Side-chain changes in a minibinder against a cyanobacterial DUF218 protein

A phenylalanine on a short helix, flanked by arginines and preceded by a glycine- and proline-rich loop, marks the site examined here. The target is a DUF218 domain-containing protein from Cyanobacteriota, possibly a single domain of it, and the binder is a helical miniprotein of 65 residues. Nothing is measured in the laboratory: every structure is computed, and every effect is judged from the predicted interface.

Target sequence: MAFVLPLIIWWGYKEVQNQFVQPQAVVVLGGSTRRLEREKFTAEFVRQHPNIPIWITGGSPPRFTQRVFTKAGVDPKRLHLDYEAVDTVTNFTTLVDDLQARGIKSVYLITSDFHMRRACVIGEIILGSRGIYLKPVPVPSEKPPESIEKSIRDGARAILWIATGYTGVDAAKNKR

Starting binder sequence: DEAEAFLYEVFKDNEEIRKELLELYKIYMKAFREDAKKLGRELSEKEENAYVEEFIQWVKRKYGL

This is the structural model for those sequences.
Amino acid sequence: MAFVLPLIIWWGYKEVQNQFVQPQAVVVLGGSTRRLEREKFTAEFVRQHPNIPIWITGGSPPRFTQRVFTKAGVDPKRLHLDYEAVDTVTNFTTLVDDLQARGIKSVYLITSDFHMRRACVIGEIILGSRGIYLKPVPVPSEKPPESIEKSIRDGARAILWIATGYTGVDAAKNKR
Amino acid sequence: DEAEAFLYEVFKDNEEIRKELLELYKIYMKAFREDAKKLGRELSEKEENAYVEEFIQWVKRKYGL
Repeated sequence: MAFVLPLIIWWGYKEVQNQFVQPQAVVVLGGSTRRLEREKFTAEFVRQHPNIPIWITGGSPPRFTQRVFTKAGVDPKRLHLDYEAVDTVTNFTTLVDDLQARGIKSVYLITSDFHMRRACVIGEIILGSRGIYLKPVPVPSEKPPESIEKSIRDGARAILWIATGYTGVDAAKNKR
Repeated sequence: DEAEAFLYEVFKDNEEIRKELLELYKIYMKAFREDAKKLGRELSEKEENAYVEEFIQWVKRKYGL
């Protein structure tokens, strides 16, 4: 009897906490496609989540991306477009400081379903290192899942970033 | 067209990438021209050049040029 009541209270507390851990932003990992599939999916998704900001990394040209969201009735002031990232690891490392500075503790992660495993591995390492949880929202695609080798490679790079601050890309960028 | 010339010059040895980018460019410019026509006008030369430059800069960032 005495042990059942504390467990019920703990379950209730966890349920309330889960309601308080609401995603406070949307993070979109994207390359453009001819049909802007990720941008269009995101615009429809965020109509159900008003007033939260949207980060898009590696997306379509800025004015065209803004056009997609404006036509869907989404205020373009919610958009934060980032073109500094060159791969999946840098998609997260370029954003994590901004998210943390805004006190964001949870985000929706939008990317293609074939890429989602690698995105989640890296995102849970990098965002998780700063106390930011993610909730995957896959965009349907016809592509087969990415190879697990890419997830392992980029997971190692994400761990390197935690330990040193390097992304493994700095040597290529230093020539500019 | 400036963007088309840019893509042919830079990606002359990579037909697949060049064709993909040319199609994207056409889609983007068509969309902006149609938006202007819905408002009863044409894009000005200054507006066209700005969109073309944005596309060129976007390609440069995407491919590390």

In the starting model, the binder's second helix lays Y28, A31 and F32 against that phenylalanine, target F64. Binder E23 forms a salt bridge with target R34, and binder D35 with target R67 and K71. From the third helix, E54 pairs with target R63, while W58 lies across target S32, S60, P61 and Y83. Each variant is built on and compared with the parent, the best design up to that point. Mutations are always in the binder.

L24→N/L39→E is predicted to strengthen binding. Binder L24 only grazes target S32, T33 and R34, the asparagine grazes T33 alone, and position 39 has no lasting contact in either form. The visible gain is at binder Y28, which now rests against target S60 and hydrogen-bonds to it. Replacing two little-used leucines with polar residues may suit this polar, basic surface, but their contributions cannot be separated. The variant becomes the parent.

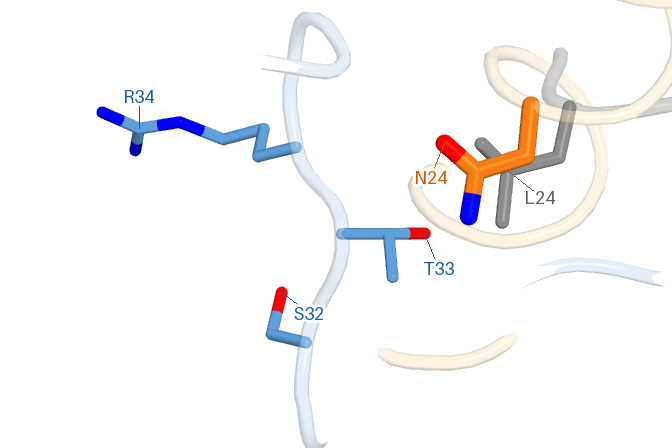
L24→N beside target S32, T33 and R34, with the old side chain in gray, the new one in orange and target residues in blue. Only one of the repeated predictions is pictured each time, with dashes for its possible hydrogen bonds; only those that persist from model to model count as bonds in the text.

Y28→W/D35→W is classed as strongly affinity-reducing in the prediction, which finds no reliable placement for the binder. In the parent, Y28 touches target S60, P61 and F64, and D35 pairs with target R67 and K71. Tryptophan offers neither the tyrosine hydroxyl nor the aspartate charge, and either loss, or the added bulk, could be responsible.

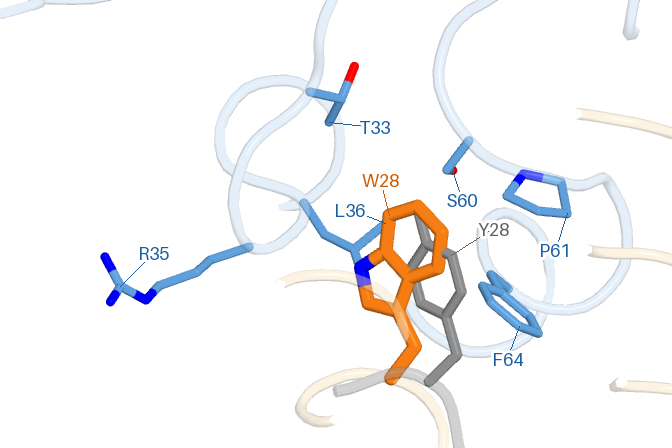
Y28→W among target T33, L36, S60, P61 and F64.

The N24→Q mutant is expected to bind about as well as the parent. The longer amide hydrogen-bonds to target T33, and binder E23 and I27 settle against target R34. However, binder E20 loses its hydrogen bond to target S32, and binder Y28 loses its hold on target S60. Gains and losses appear to cancel, and N24 stays.

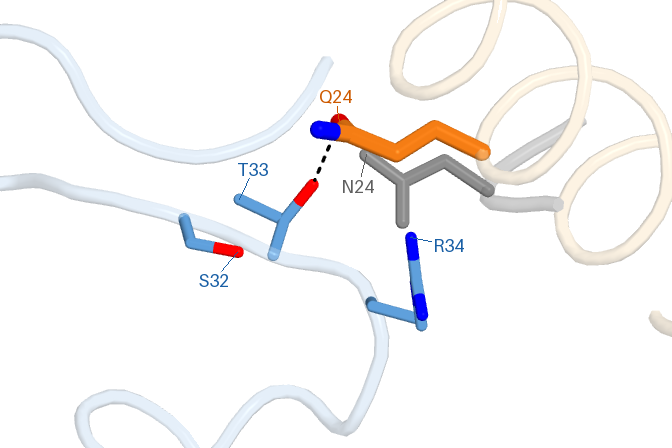
N24→Q beside target S32, T33 and R34.

After N24→Q/Y28→W, predicted binding is much reduced. This time the glutamine only brushes target T33 and R34. The tryptophan still lies against target S60, P61 and F64 but makes no hydrogen bond to S60. Binder E20 also loses target S32, and binder A31 loses target R67. Since the glutamine alone is neutral, suspicion falls on the tryptophan.

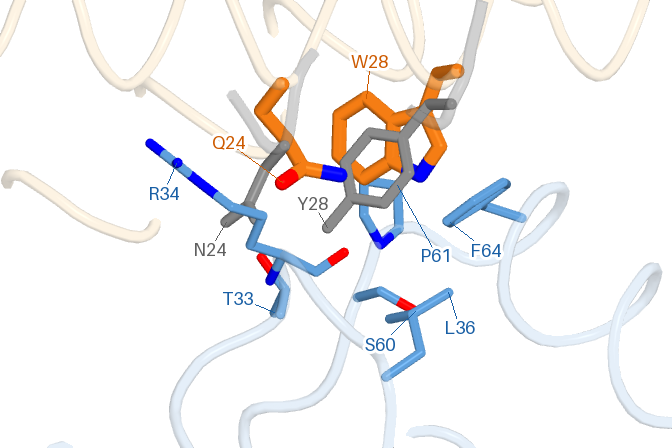
N24→Q and Y28→W near target T33, R34, S60, P61 and F64.

For A50→T/K62→R, the model returns essentially unaltered binding. Binder position 50 skims target R63 with either side chain. The arginine hydrogen-bonds to the backbone of target G31 and G58, where the lysine just reached G31. Meanwhile binder E54 loses its packing with target P62 and R63 and its hydrogen bond to the R63 backbone, which may offset the gain. Neither mutation is kept.

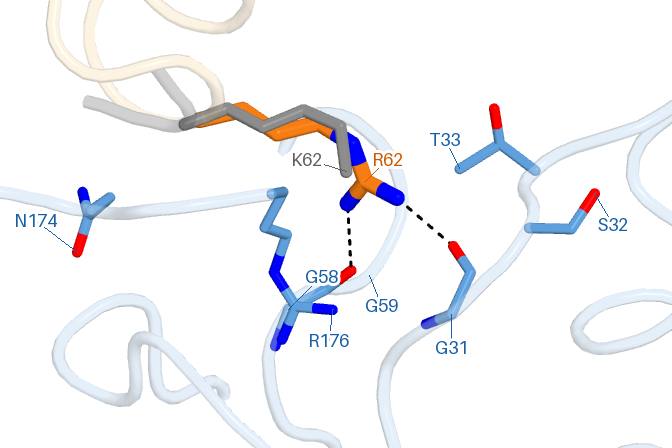
K62→R near target G31, S32, G58 and G59.

F32→I/D35→E is predicted to weaken binding greatly, leaving the complex without a well-defined arrangement. The parent's F32 sits against target R63, F64 and R67, where a flat ring can meet both an aromatic neighbour and the long arginine side chains. A branched isoleucine may fill that space poorly. The glutamate keeps the charge of D35 but extends its reach, so it could also contribute.

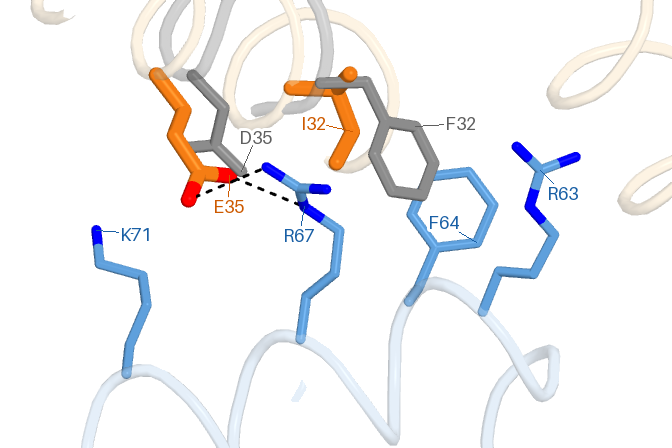
F32→I and D35→E with target R63, F64, R67 and K71.

The computed effect of F32→Y/E54→Y is strongly affinity-reducing, and no dependable binding geometry emerges. In the parent, E54 lies along target P61, P62 and R63, holding R63 through both a salt bridge and a backbone hydrogen bond. Tyrosine replaces this carboxylate with a bulky neutral ring, while the other mutation adds a hydroxyl at the F32 contact. Either could disturb the fit around target R63.

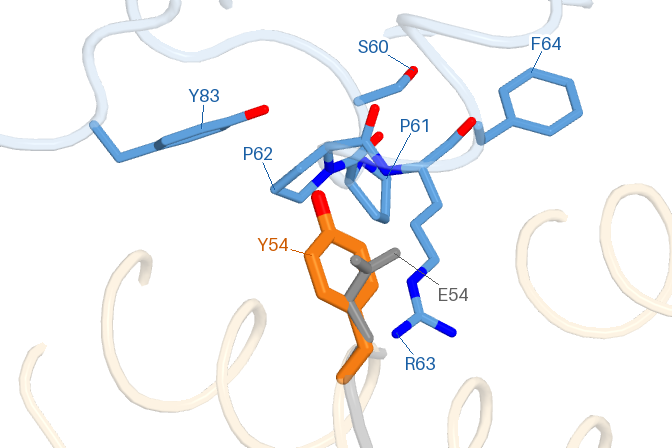
E54→Y, with the variant superposed on the parent's pose, near target P61, P62 and R63.

The D35→F/E54→Y mutant is expected to bind far less avidly than the parent, and the model cannot place it with confidence. The two acids account for salt bridges to target R63, R67 and K71. Aromatic rings can stack on arginine, but they cannot balance its charge, which plausibly matters on so basic a helix.

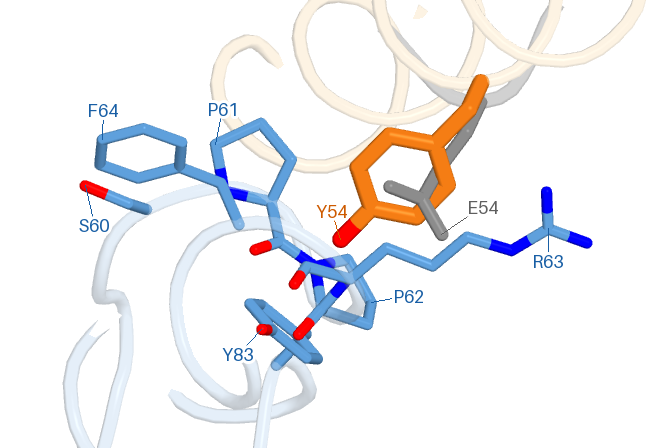
E54→Y, overlaid on the parent's pose, beside target P61, P62, R63 and F64.

With Y28→W alone, predicted binding falls sharply. The tyrosine touches target S60, P61 and F64 and hydrogen-bonds to S60, whereas the tryptophan keeps only F64. Binder E20 again loses its bond to target S32. In this parent, the larger ring apparently cannot take over the tyrosine's place, and that is enough to account for the losses in the earlier variants carrying it.

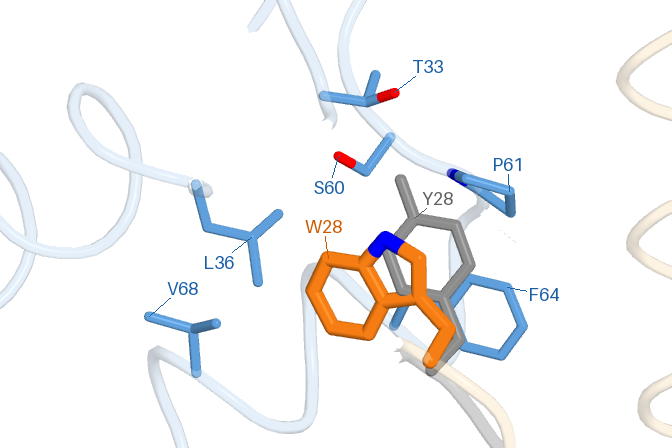
Y28→W with target L36, S60, P61 and F64.

For A31→Y/R61→F, the model indicates impaired binding. The tyrosine touches target F64 and R67, as the alanine does. The phenylalanine keeps the arginine's contact with target Y83 and adds target E84, and binder W58 gains packing with target G59. These contacts do not explain the decline, although exchanging a positive charge for a greasy ring next to a glutamate may be unfavorable.

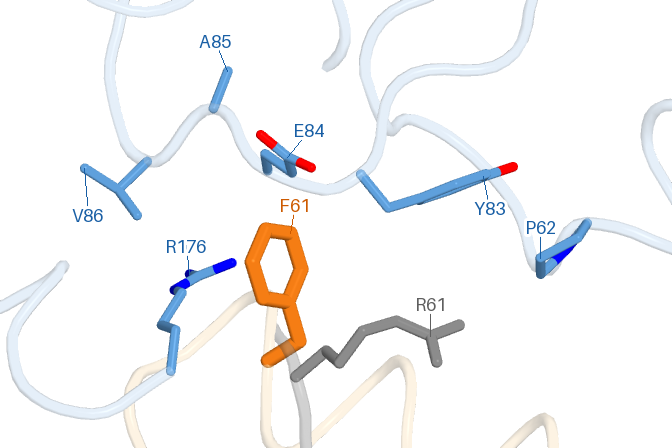
R61→F near target Y83, E84 and A85.

F32→E is predicted to weaken binding severely, with no settled position for the binder. An acid might seem a natural partner for target R63 and R67, but the ring it replaces also covers target F64. This single mutation suggests that position 32 needs nonpolar surface more than a complementary charge.

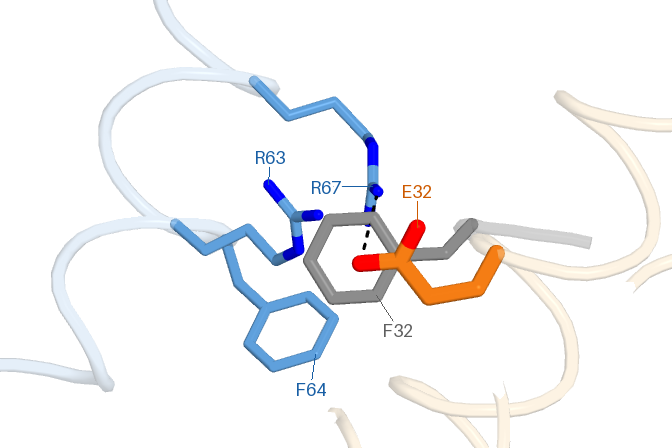
F32→E with target R63, F64 and R67.

The prediction rates A31→W as strongly affinity-reducing. The alanine touches target F64 and R67, while the tryptophan reaches target L36, K40, R67 and V68 but not F64. Binder Y28 also comes away from target S60. As with tyrosine at position 31, a large ring accompanies a poorer result, perhaps because it props the helix away from its seat.

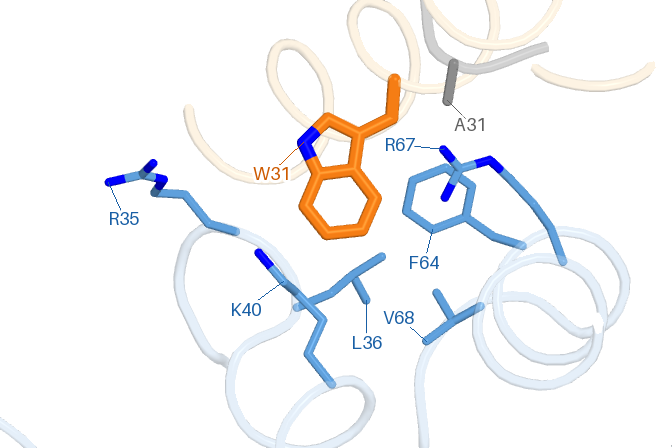
A31→W among target L36, K40, F64, R67 and V68.

The E54→N/R61→L mutant is expected to bind far more weakly than the parent, and its placement is unresolved. Asparagine removes the charge facing target R63, and leucine shortens the side chain that lies against target Y83. All variants so far that neutralize position 54 fare badly, but each carries a second mutation, so the need for an acid remains an inference.

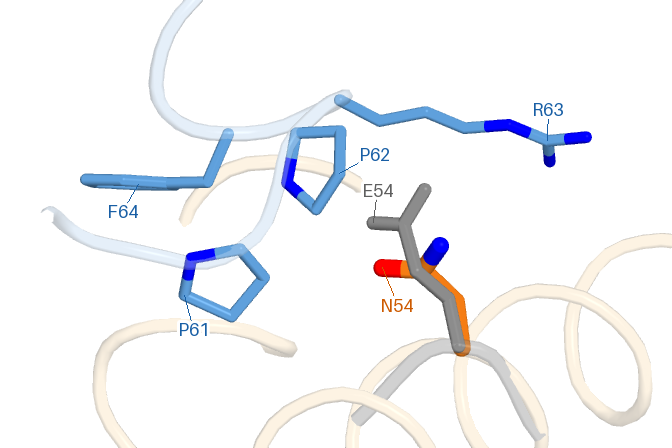
E54→N, superposed on the parent's pose, with target P61, P62, R63 and F64.

After Y28→W/E54→D, predicted binding improves. The binder shifts on the target, and W28 now nestles among target S32, L36, P61 and F64, hydrogen-bonding to the backbone of target T33 and R34. D54 gives up the salt bridge with target R63 but keeps the backbone hydrogen bond and the packing along target P61, P62 and R63. Binder Y25 and M29 join in around target F64, and binder I27 meets target R34. In exchange, binder A31 and D35 lose their packing with target R67, and binder F32 leaves target R63.

The same tryptophan is costly alongside E54, so its effect depends on position 54. The shorter acid may permit a pose in which the indole fits, though E54→D is not tested alone. Both mutations pass into the new parent.

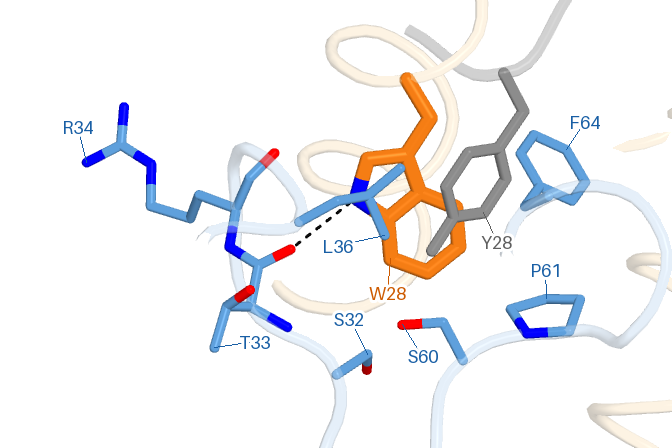
Y28→W among target S32, T33, R34, L36, P61 and F64.

For A31→D, the model gives improved binding. In the shifted pose the alanine has no persistent partner, and the aspartate comes just within reach of target K40. So light a contact explains little by itself, but a small acid near a lysine plausibly adds electrostatic attraction without the bulk of the rings tried here in the earlier pose. D31 is carried forward.

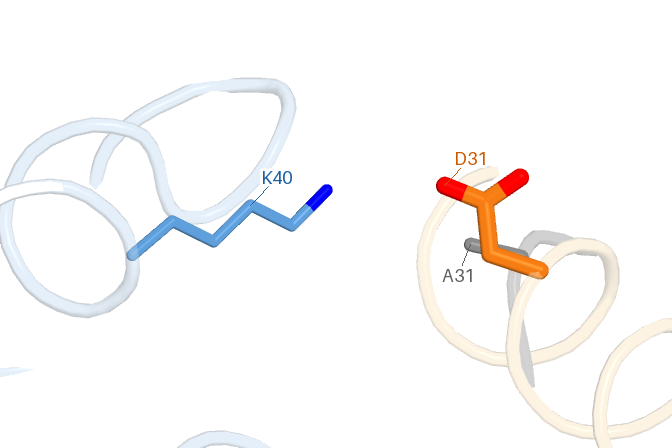
A31→D near target K40.

D54→E/W58→F is predicted to weaken binding greatly, and the model no longer settles on a pose. Restoring the glutamate recreates the unfavorable pairing of W28 with E54. Phenylalanine also lacks the indole NH that can bond to the backbone of target G59, and offers less surface to target S32, S60, P61 and Y83. Either change could suffice.

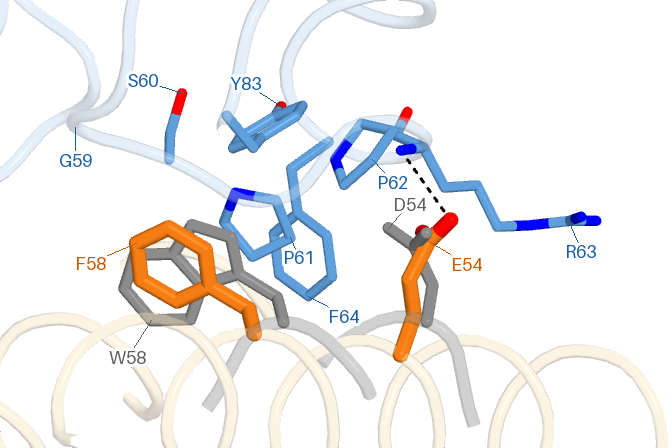
D54→E and W58→F with target G59, S60, P61, R63 and Y83.

W58→E is computed to be strongly affinity-reducing. The glutamate still hydrogen-bonds to the backbone of target G59 and touches target G59, P61 and Y83, but it misses target S32 and S60. Binder D54 gains a salt bridge to target R63, and binder R61 a hydrogen bond to the backbone of target A85. On the second helix, however, Y25, I27 and W28 lose their packing with target F64, R34 and S32, respectively. The new polar contacts apparently cannot replace a broad ring that helps seat both helices.

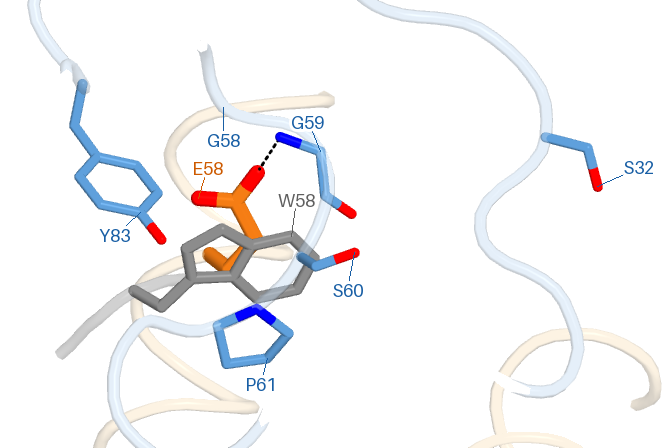
W58→E with target S32, G59, S60, P61 and Y83.

The F55→Y mutant is expected to bind much as the parent does. Both rings rest against target F64, and the added hydroxyl finds no evident partner. F55 is retained.

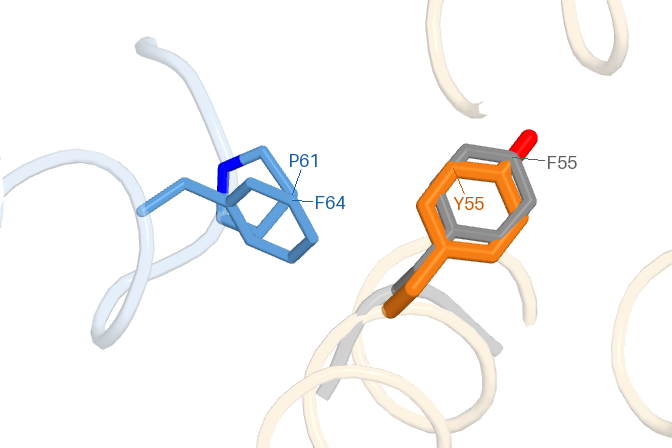
F55→Y beside target P61 and F64.

The best design overall carries L24→N/Y28→W/A31→D/L39→E/E54→D. It is predicted to bind far better than the starting binder, with a confidently modelled interface.

Final binder sequence: DEAEAFLYEVFKDNEEIRKELLENYKIWMKDFREDAKKEGRELSEKEENAYVEDFIQWVKRKYGL

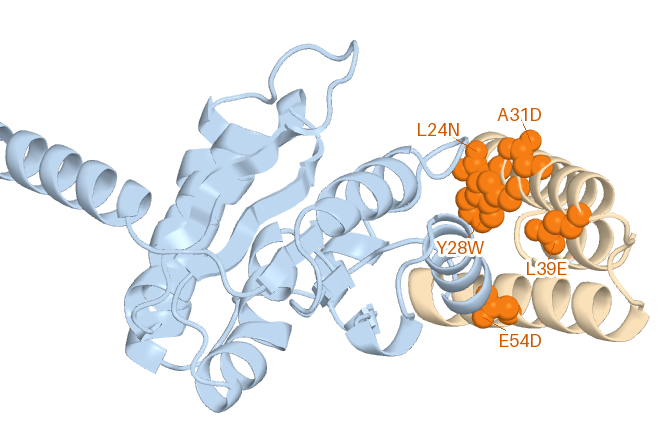
The whole final complex, with the target in pale blue, the binder in pale orange and side chains that differ from the start as orange spheres.

The predictions favor a largely aromatic core around target F64, formed by binder Y25, W28, M29, F32, Y51 and F55. Position 32 is best left as phenylalanine, while position 55 also accepts tyrosine. Two tryptophans engage the target's loops: W28 at the backbone of target T33 and R34, and W58 across target P61 and Y83 with a hydrogen bond to target G59. W28 is favored only together with the short acid D54, which holds the backbone of target R63.

Around this core, the models favor acids facing the target's basic residues: binder E23 at target R34, D31 near K40, D35 at K71 and E39 at R67. They disfavor an acid in place of F32 or W58, tryptophan at position 31 in the earlier pose, and W28 combined with E54. Every variant that trades the acid at position 35 or 54 for a neutral residue also fares poorly, although always alongside a second mutation.